# Fitting an antibody Fv to a helix and sheet of a DUF503 protein

The site on this DUF503 domain-containing protein posed a mixed chemical problem. Hydrophobic side chains from a helix and neighboring strands lay among acidic ones, so a binder had to cover nonpolar surface without stripping water from carboxylates and leaving them unpaired.

Target sequence: MEEDLMTIAVMTVILYTPMCHDLKCKRRIVKSTKDKLSGHFNVSVAECDYHEDYHRALIGIAMIGSDARYLEAKIQTVINFLEKTVTVDFDIVEQTIEKW

Starting Fv: VH: QVQLVQSGAEVKKPGSSVKVSCKASGGTFNVDAVSWVRQAPGQGLEWMGGIFFVRGVANYAQKFQGRVTITADESTSTAYMELSSLRSEDTAVYYCARIPARTPRVRFLDVWGQGTMVTVSS VL: QSVLTQPPSVSGAPGQRVTISCTGGNSNSEGGDYVHWYQQLPGAAPKLLIYGDDKRPSGVPDRFSGSQSGTSASLAITGLQADDEADYYCQSSDVLKRIMFFGGGTQLTVL

Modelled complex:
């Protein structure tokens, strides 16, 4: 297993929605975030946790690339994009780059 | 509103381990991430690592990789830092501090615990 | 790995203005954080003074200000008071590596 066929980046983003008073409000914010990411990047995006919590959401983002350095740059670009486009507080909880 | 209360001072022998606790009060979800920072006598601040209470994801400074373990218990809003293979140069005050959620590029420590003195001596 | 460089000491007379520099962090376009500043009074835990280069948390007087100029950040203290005698640290992070780092600290003496 010394030669990997692909490189995968996975990151999780926590969104904070303290202004929301129901799940519909949070789901609108989550959908907006997912749509912006999918519309701007070639990524897979899903809500991964806190589905019953209207004050936070965990968003998973995955991408495949040719090598680790390329994916490191892409992660940074995704973070910069989120900083410019997301209207709620958020943070990156986990990120990994793995060869497969 | 948020306060961080740390466990009491410890005196340890070289080669042993120490585990310091840091309990957050004033809101369980308002403390989503905690850093650990130490300060040897007469020295500057040194970041050791941090953890998100959400999913218990920890990150470490390279200097401490392999010797430090940071864990969290979300149900009690408590973070723990364990430093193993203690040496005399590990004598320091150990602080926990909160990282408020903003964006990844705005990572500052707005609430600090009172500090825990750990003395490593024979 | 990233190193933030601060002068080891600065001094000023009461009422004067002093500045403390902080250089060496990564730029925002390279995944660097803004610069944040802490005050540590003798015998006390550090206290957040400035975040995001230039923002003050509630309770910090406006005579403390932060700025960025080119490749360095600065903390300015105007109307210097005896109670400002403390150690001051800058701090930043590497977003990509998810690490934080502090400057070496600056001892401010009020003459």
């Amino acid at each position: 297993m010394e030669e990997d066929l692909m490189t995968i980046a996975v990151m999780t983003v926590i969104l904070y929605t303290p202004m929301c008073h129901d799940l519909k409000c949070k789901r609108r914010i989550v959908k907006s975030t997912k749509d912006k990411l999918s519309g701007h990047f070639n990524v897979s995006v899903a809500e991964c946790d806190y589905h019953e919590d209207y004050h936070r959401a965990l968003i998973g983002i995955a991408m495949i690339g040719s090598d680790a350095r390329y994916l490191e740059a892409k992660i940074q670009t995704v973070i910069n994009f989120l900083e410019k486009t997301v209207t709620v507080d958020f943070d990156i909880v986990e990120q990994t780059i793995e060869k497969w | 509103q948020v306060q961080l209360v740390q466990s009491g001072a410890e005196v340890k022998k070289p080669g042993s381990s120490v585990k310091v606790s840091c309990k957050a009060s004033g809101g369980t979800f308002n403390v989503d991430a905690v850093s650990w920072v130490r300060q040897a006598p007469g020295q500057g601040l040194e970041w050791m690592g941090g953890i998100f209470f959400v999913r218990g994801v920890a990150n470490y400074a390279q200097k401490f990789q392999g010797r430090v373990t940071i864990t969290a218990d979300e149900s009690t809003s408590t973070a723990y830092m364990e430093l193993s293979s203690l040496r005399s140069e590990d004598t320091a005050v150990y602080y926990c501090a909160r990282i408020p959620a903003r964006t990844p590029r705005v990572r500052f420590l707005d609430v600090w615990g009172q500090g825990t003195m750990v003395t490593v001596s024979s | 790995q990233s190193v933030l460089t601060q002068p080891p000491s600065v001094s000023g007379a009461p009422g004067q203005r002093v500045t403390i520099s902080c250089t060496g962090g990564n730029s925002n376009s390279e995944g660097g954080d803004y610069v944040h500043w802490y005050q540590q009074l003798p015998g006390a835990a550090p206290k957040l003074l400035i975040y995001g280069d230039d923002k003050r948390p509630s309770g910090v007087p406006d005579r403390f200000s932060g700025s960025q100029s080119g490749t360095s950040a600065s903390l300015a203290i105007t109307g210097l008071q005896a109670d400002d005698e403390a150690d001051y640290y800058c701090q930043s992070s590497d977003v990509l590596k998810r690490i934080m780092f502090f400057g070496g600290g600056t001892q401010l003496t009020v003459l």

All structures and binding effects here were computed rather than measured. Numbering is sequential along each chain, not an antibody scheme. Binder residues carry VH or VL, and residues without a chain label belong to the target.

## 1. VH p.Thr103Ser and VL p.Gly31Asn

VH Thr103, in CDR-H3, hydrogen-bonded to the target's Glu83 and rested against it and Phe90. VL Gly31, in CDR-L1, only grazed Gln76. The predicted effect of the pair was favorable for binding, and both mutations were kept.

VH Ser103 retained the hydrogen bond without the packing, while VL Asn31 brushed Gln76 and Asn80. Elsewhere, VH Arg107 and VL Arg98 gained hydrogen bonds to the backbone of Ile92 and Val93, respectively. The loops may have settled better against that strand, but neither mutation could be credited alone.

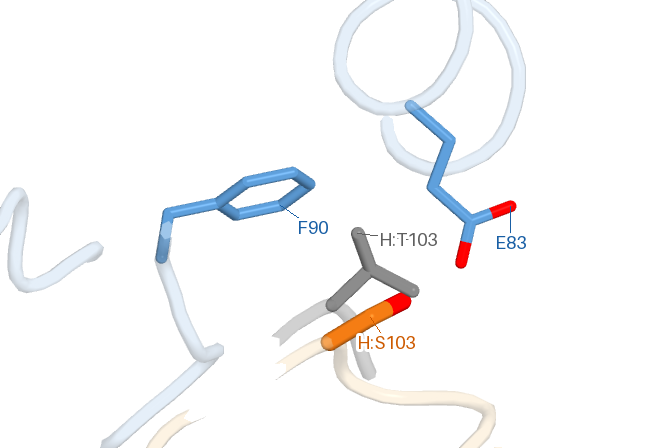
VH p.Thr103Ser beside target Glu83 and Phe90, with the old side chain gray, the new one orange and target residues blue. The close-ups each come from a single predicted structure, whose polar contacts are dashed; a bond that most other predictions lack is treated as absent in the text.

## 2. VH p.Arg105Leu

VH Arg105, in CDR-H3, lay against Glu83 on the target helix, formed a salt bridge with it and hydrogen-bonded to Asn80. Leucine here yielded a far looser predicted binder than the best design so far and was discarded.

The variant could not be placed reliably on the target. Leucine has neither a charge nor side-chain hydrogen-bond donors, so it probably left this polar patch of the helix without a partner.

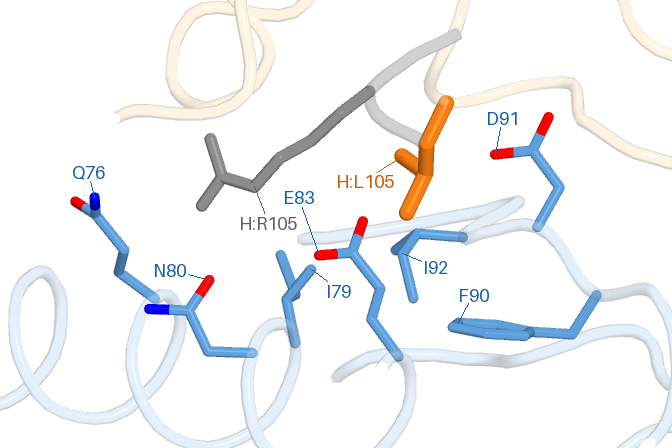
VH p.Arg105Leu, laid onto the earlier design's pose, near target residues including Ile79, Asn80 and Glu83.

## 3. VH p.Pro104Asn and VL p.Val95Thr

VH Pro104, in CDR-H3, sat against Phe90, Asp91 and Ile92, while VL Val95, in CDR-L3, just reached Ile79 and Gln95. With both mutations in place, predicted binding fell sharply, and neither was kept.

No dependable pose emerged. Both changes put polar groups near hydrophobic target residues, and losing proline also freed the loop backbone. Either cost could have contributed.

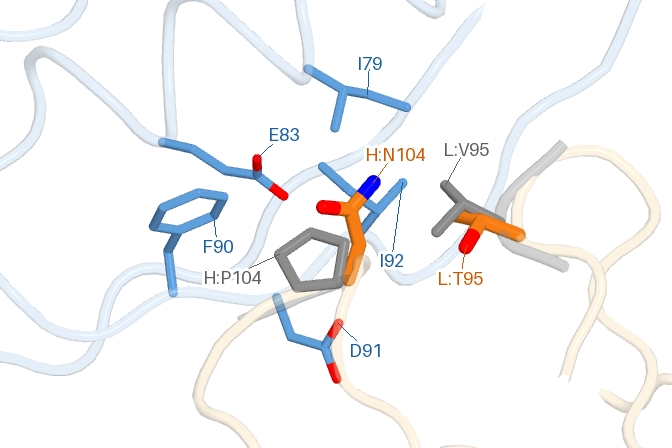
VH p.Pro104Asn and VL p.Val95Thr with target Ile79, Glu83, Phe90, Asp91 and Ile92.

## 4. VL p.Asp53Asn and VL p.Leu96Phe

VL Asp53, in CDR-L2, had no persistent target contact. VL Leu96, in CDR-L3, leaned on Gln76 and made a backbone hydrogen bond to Gln95. The computed effect was favorable for binding, and this became the best design so far.

VL Phe96 kept the hydrogen bond and spread across Glu72, Ile75 and Ile97, whereas VL Asn53 stayed out of the interface. The ring's broader coverage was a plausible explanation, although this variant did not separate the mutations.

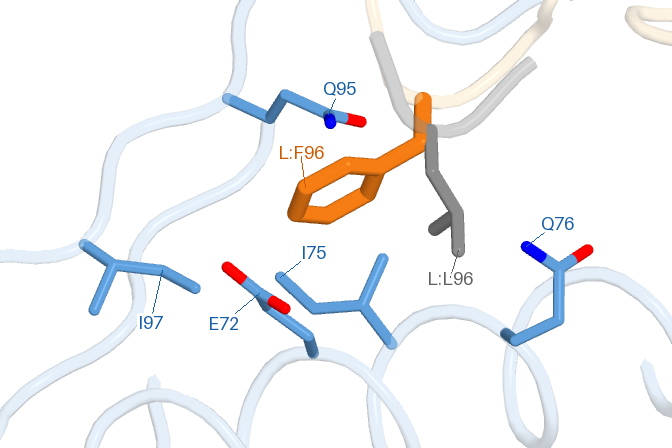
VL p.Leu96Phe among target Glu72, Ile75, Gln76, Gln95 and Ile97.

## 5. VL p.Val95Phe

VL Val95 now made only glancing contact with Ile79. Phenylalanine at this position yielded a tighter predicted binder and was carried forward.

The ring packed against Ile79, Ile92 and Gln95, apparently spanning a space between helix and strand that valine was too small to fill. VH Phe29 also gained contact with Pro18 and His55, and VH Val54 with Tyr16. In exchange, VH Arg55 lost its packing against Leu58, VH Arg105 its packing against Glu83, and VL Phe96 its backbone hydrogen bond.

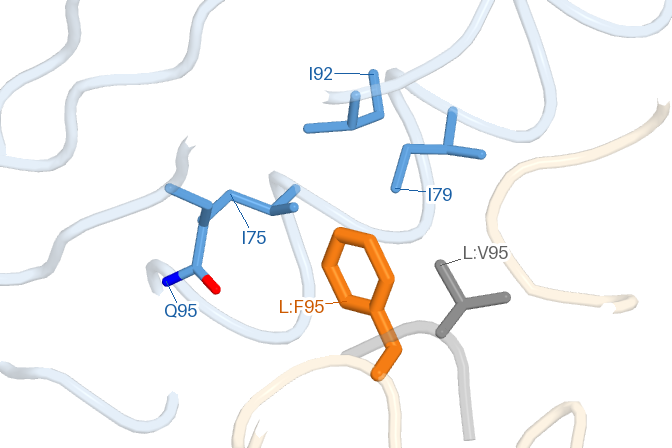
VL p.Val95Phe with target Ile75, Ile79, Ile92 and Gln95.

## 6. VL p.Ser29Pro and VL p.Phe96Leu

VL Ser29, in CDR-L1, made no lasting contact, while VL Phe96 covered Glu72, Ile75, Gln76 and Gln95. With these mutations in place, modelled binding fell, and the pair was dropped.

VL Pro29 did not engage the target, and VL Leu96 merely skimmed Glu72, Gln76 and Gln95. VH Arg55 regained Leu58, but VH Val54 lost Tyr16 and VH Pro104 lost Ile79. Thinner packing probably contributed, though an effect of the new proline could not be excluded.

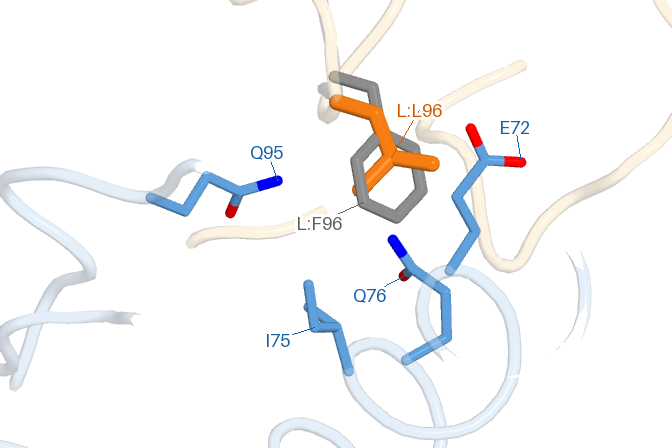
VL p.Phe96Leu beside target Glu72, Ile75, Gln76 and Gln95.

## 7. VL p.Phe96Leu

Here the only change was to VL Phe96, whose ring lay across Glu72, Ile75, Gln76 and Gln95. The predicted effect was unfavorable for binding, so phenylalanine stayed.

Leucine again made only faint contacts. VH Arg55 picked up Leu58, and VH Phe29 let go of Pro18. This isolated a preference for phenylalanine in this background, most likely because it covered more of the helix.

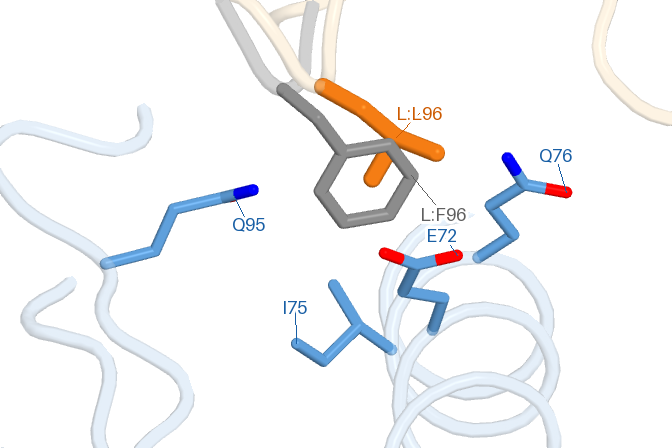
VL p.Phe96Leu with target Glu72, Ile75, Gln76 and Gln95.

## 8. VH p.Arg55Leu and VL p.Phe96Leu

VH Arg55, in CDR-H2, formed a salt bridge with Asp49, and VL Phe96 lay against the helix and Gln95 as before. Replacing both with leucine yielded a much looser binder in the prediction, and neither change was retained.

There was no trustworthy pose to inspect. The loss exceeded that from VL p.Phe96Leu alone, which implicated the VH mutation, plausibly through removal of the charge facing Asp49.

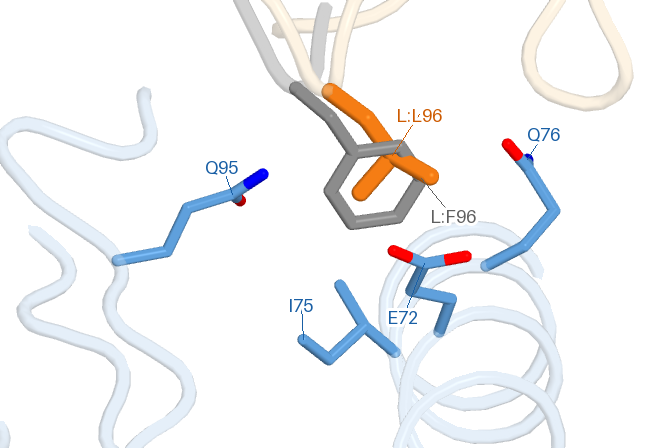
The VL p.Phe96Leu site and target Glu72, Ile75, Gln76 and Gln95.

## 9. VL p.Pro57Ala and VL p.Phe96Leu

VL Pro57, in CDR-L2, had no stable contact with the target, while VL Phe96 still covered Glu72, Ile75, Gln76 and Gln95. With both mutations in place, predicted binding fell, leaving the best design so far unchanged.

VL Ala57 found no partner, and VL Leu96 again touched the target only lightly. VH Ser103 gained packing against Glu83, while VH Val54 lost Tyr16. The result resembled variant 7, suggesting that alanine did little to offset the missing ring.

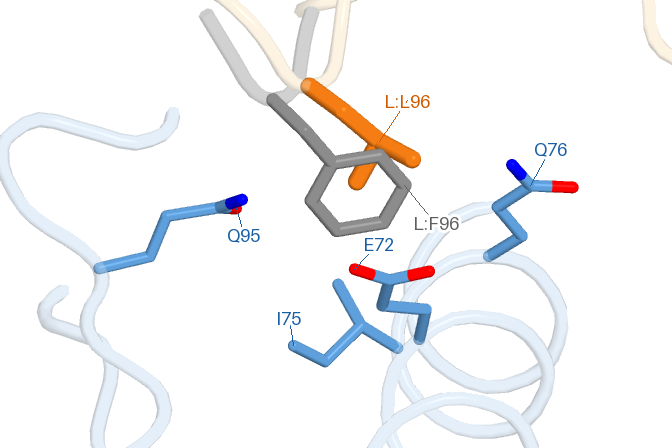
VL p.Phe96Leu near target Glu72, Ile75, Gln76 and Gln95.

## 10. VH p.Pro100Arg and VL p.Phe96Leu

VH Pro100, in CDR-H3, made no consistent target contact, and VL Phe96 held its place against the helix and Gln95. The computed effect of the pair was favorable for binding, and both were carried forward.

VL Leu96 now rested on Gln76 and recovered the backbone hydrogen bond to Gln95. VH Asp32 traded its hydrogen bond to Tyr16 for packing against Ile14 and a salt bridge with Arg56. VH Phe52 gained Ile92, while VH Phe29 left Pro18 and His55.

Because the leucine mutation alone had been unfavorable, the gain pointed to VH p.Pro100Arg. Yet the arginine had no steady contact to explain it. Replacing proline may have let the loops reseat, or the added positive charge may have suited the acidic surface.

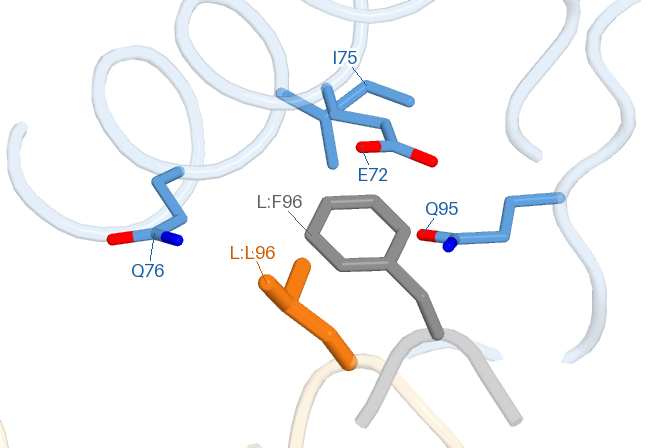
VL p.Phe96Leu alongside target Glu72, Ile75, Gln76 and Gln95.

## 11. VH p.Arg102Glu and VH p.Ser103Thr

In CDR-H3, VH Arg102 packed against Asp89, formed a salt bridge with it and shared a main-chain hydrogen bond with Phe90. VH Ser103 hydrogen-bonded to Glu83 and by now packed against it and Phe90. The two mutations yielded a far looser predicted binder and were rejected.

The model gave no reliable placement. Threonine had been accommodated in the starting design, so the likelier cause was the charge reversal, which would set a carboxylate beside Asp89. That mutation was not tested alone.

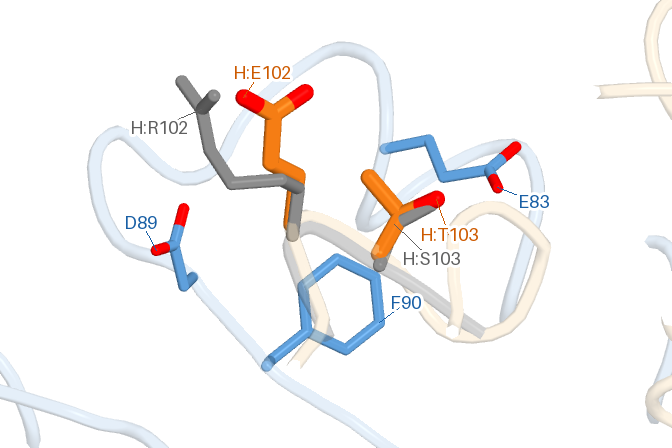
VH p.Arg102Glu and VH p.Ser103Thr, laid onto the earlier design's pose, with target Glu83, Asp89 and Phe90.

## 12. VL p.Asn31Ser

VL Asn31, in CDR-L1, just brushed Asn80. With serine in place, predicted binding stayed about level, and asparagine was retained.

VL Ser31 made no sustained contact, so the light touch on Asn80 seemed to have contributed little.

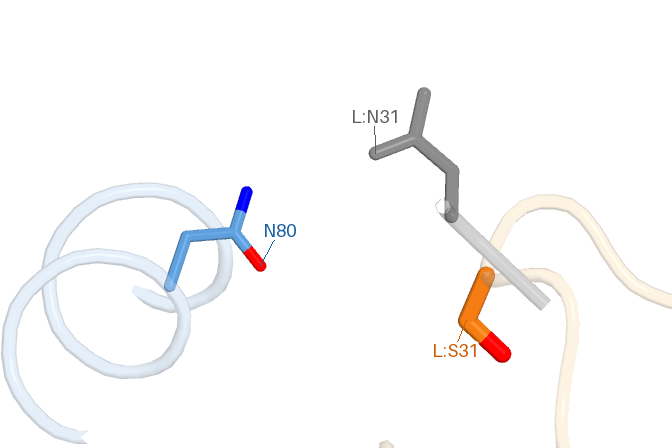
VL p.Asn31Ser near target Asn80.

## 13. VH p.Asp32Glu and VH p.Ser103Tyr

VH Asp32, in CDR-H1, lay against Ile14 and Tyr16 and paired with Arg56. VH Ser103 contacted Phe90 and hydrogen-bonded to Glu83. The predicted effect of enlarging both was unfavorable for binding, and neither mutation was kept.

VH Glu32 preserved its predecessor's contacts and added packing against Arg56, but the framework residue VH Glu74 lost its own salt bridge to that arginine. VH Tyr103 packed against Glu83 and Phe90 without the hydrogen bond. Either lost polar interaction might have accounted for the decline.

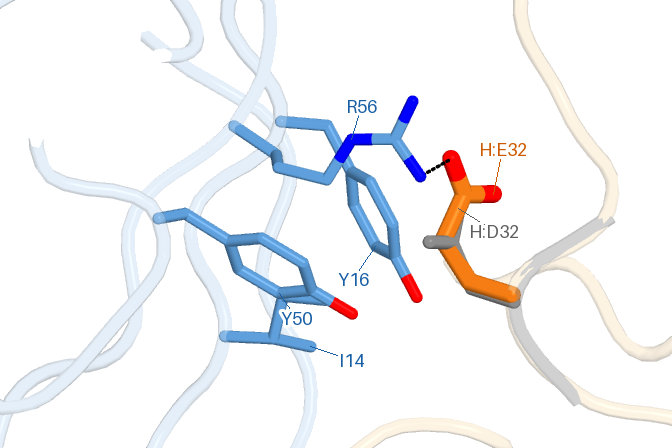
VH p.Asp32Glu with target Ile14, Tyr16, Tyr50 and Arg56.

## 14. VH p.Arg105Val

VH Arg105 hydrogen-bonded to Asn80 and lay along Glu83 in a salt bridge. Valine here yielded a much looser modelled binder and was not adopted.

VH Val105 had no stable contact, and the pose shifted. VH Arg100 reached Asp89 and Asp91, and VH Glu74 packed against Tyr50, but VH Phe52 lost Asp91 and Ile92, and VH Asp32 lost Tyr16. Together with variant 2, this suggested that an aliphatic side chain could not replace arginine's reach and charge at the helix.

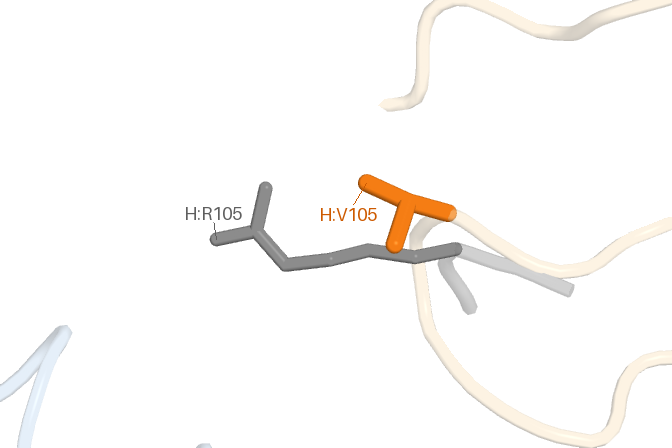
VH p.Arg105Val, with the old binder laid onto the new pose and no target residue within drawing range.

## 15. VH p.Pro104Tyr

VH Pro104 nestled between Ile79 on the helix and Phe90, Asp91 and Ile92 on the strand. With tyrosine in place, predicted binding fell steeply, so proline remained.

No convincing pose was found. Tyrosine was probably too bulky for this space and, like asparagine in variant 3, lacked proline's backbone constraint.

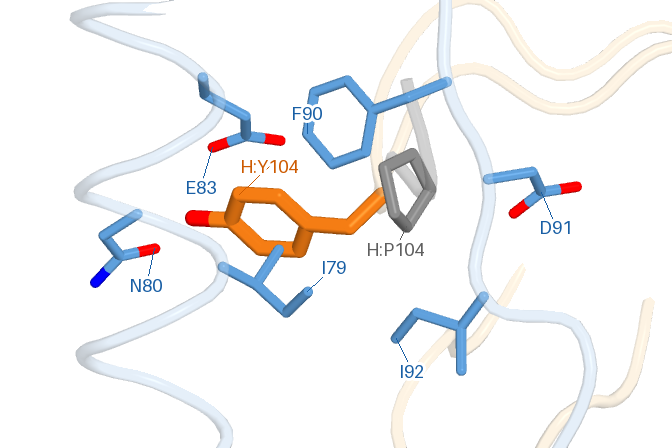
VH p.Pro104Tyr, laid onto the earlier design's pose, among target residues including Ile79, Phe90, Asp91 and Ile92.

## What this target wanted from a binder

Variant 10 was the best overall, with predicted binding far better than at the start and a confidently modelled interface. It carried p.Pro100Arg and p.Thr103Ser in VH, and p.Gly31Asn, p.Asp53Asn and p.Val95Phe in VL.

Final Fv: VH: QVQLVQSGAEVKKPGSSVKVSCKASGGTFNVDAVSWVRQAPGQGLEWMGGIFFVRGVANYAQKFQGRVTITADESTSTAYMELSSLRSEDTAVYYCARIRARSPRVRFLDVWGQGTMVTVSS VL: QSVLTQPPSVSGAPGQRVTISCTGGNSNSENGDYVHWYQQLPGAAPKLLIYGNDKRPSGVPDRFSGSQSGTSASLAITGLQADDEADYYCQSSDFLKRIMFFGGGTQLTVL

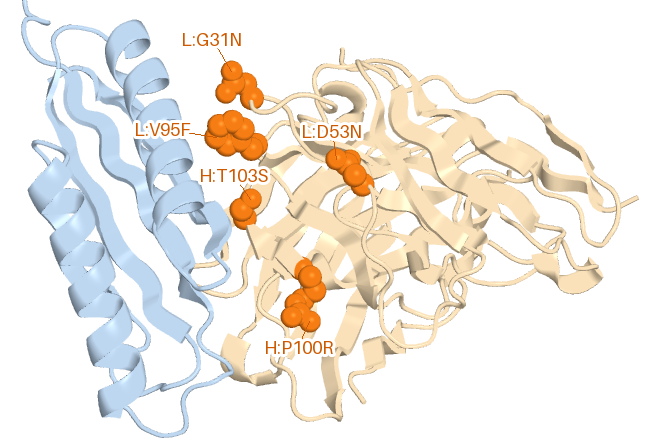
The whole final complex, with the target pale blue, the binder pale orange and side chains that differ from the start as orange spheres.

The predictions favored close nonpolar packing between helix and strand, with compact VH Pro104 and aromatic VL Phe95 both meeting Ile79 and Ile92. VH Phe52, VH Val54 and VH Val57 extended that cover over the sheet, though they were never varied. Around this center, the models favored complementary charges: VH Arg105 at Glu83, VH Arg102 at Asp89, VH Arg107 at Asp91, and VH Asp32 and VH Glu74 at Arg56. A small hydroxyl side chain at VH position 103 supplied a hydrogen bond to Glu83.

Other preferences depended on context. VL position 96 favored phenylalanine while VH position 100 was proline, but leucine served in the final design with VH Arg100, alongside which phenylalanine was never tried. VH Arg55 also appeared worth keeping, although its salt bridge was not part of the final interface.

The predictions argued most strongly against replacing VH Pro104, and against exchanging the arginines that faced target carboxylates for aliphatic or acidic side chains.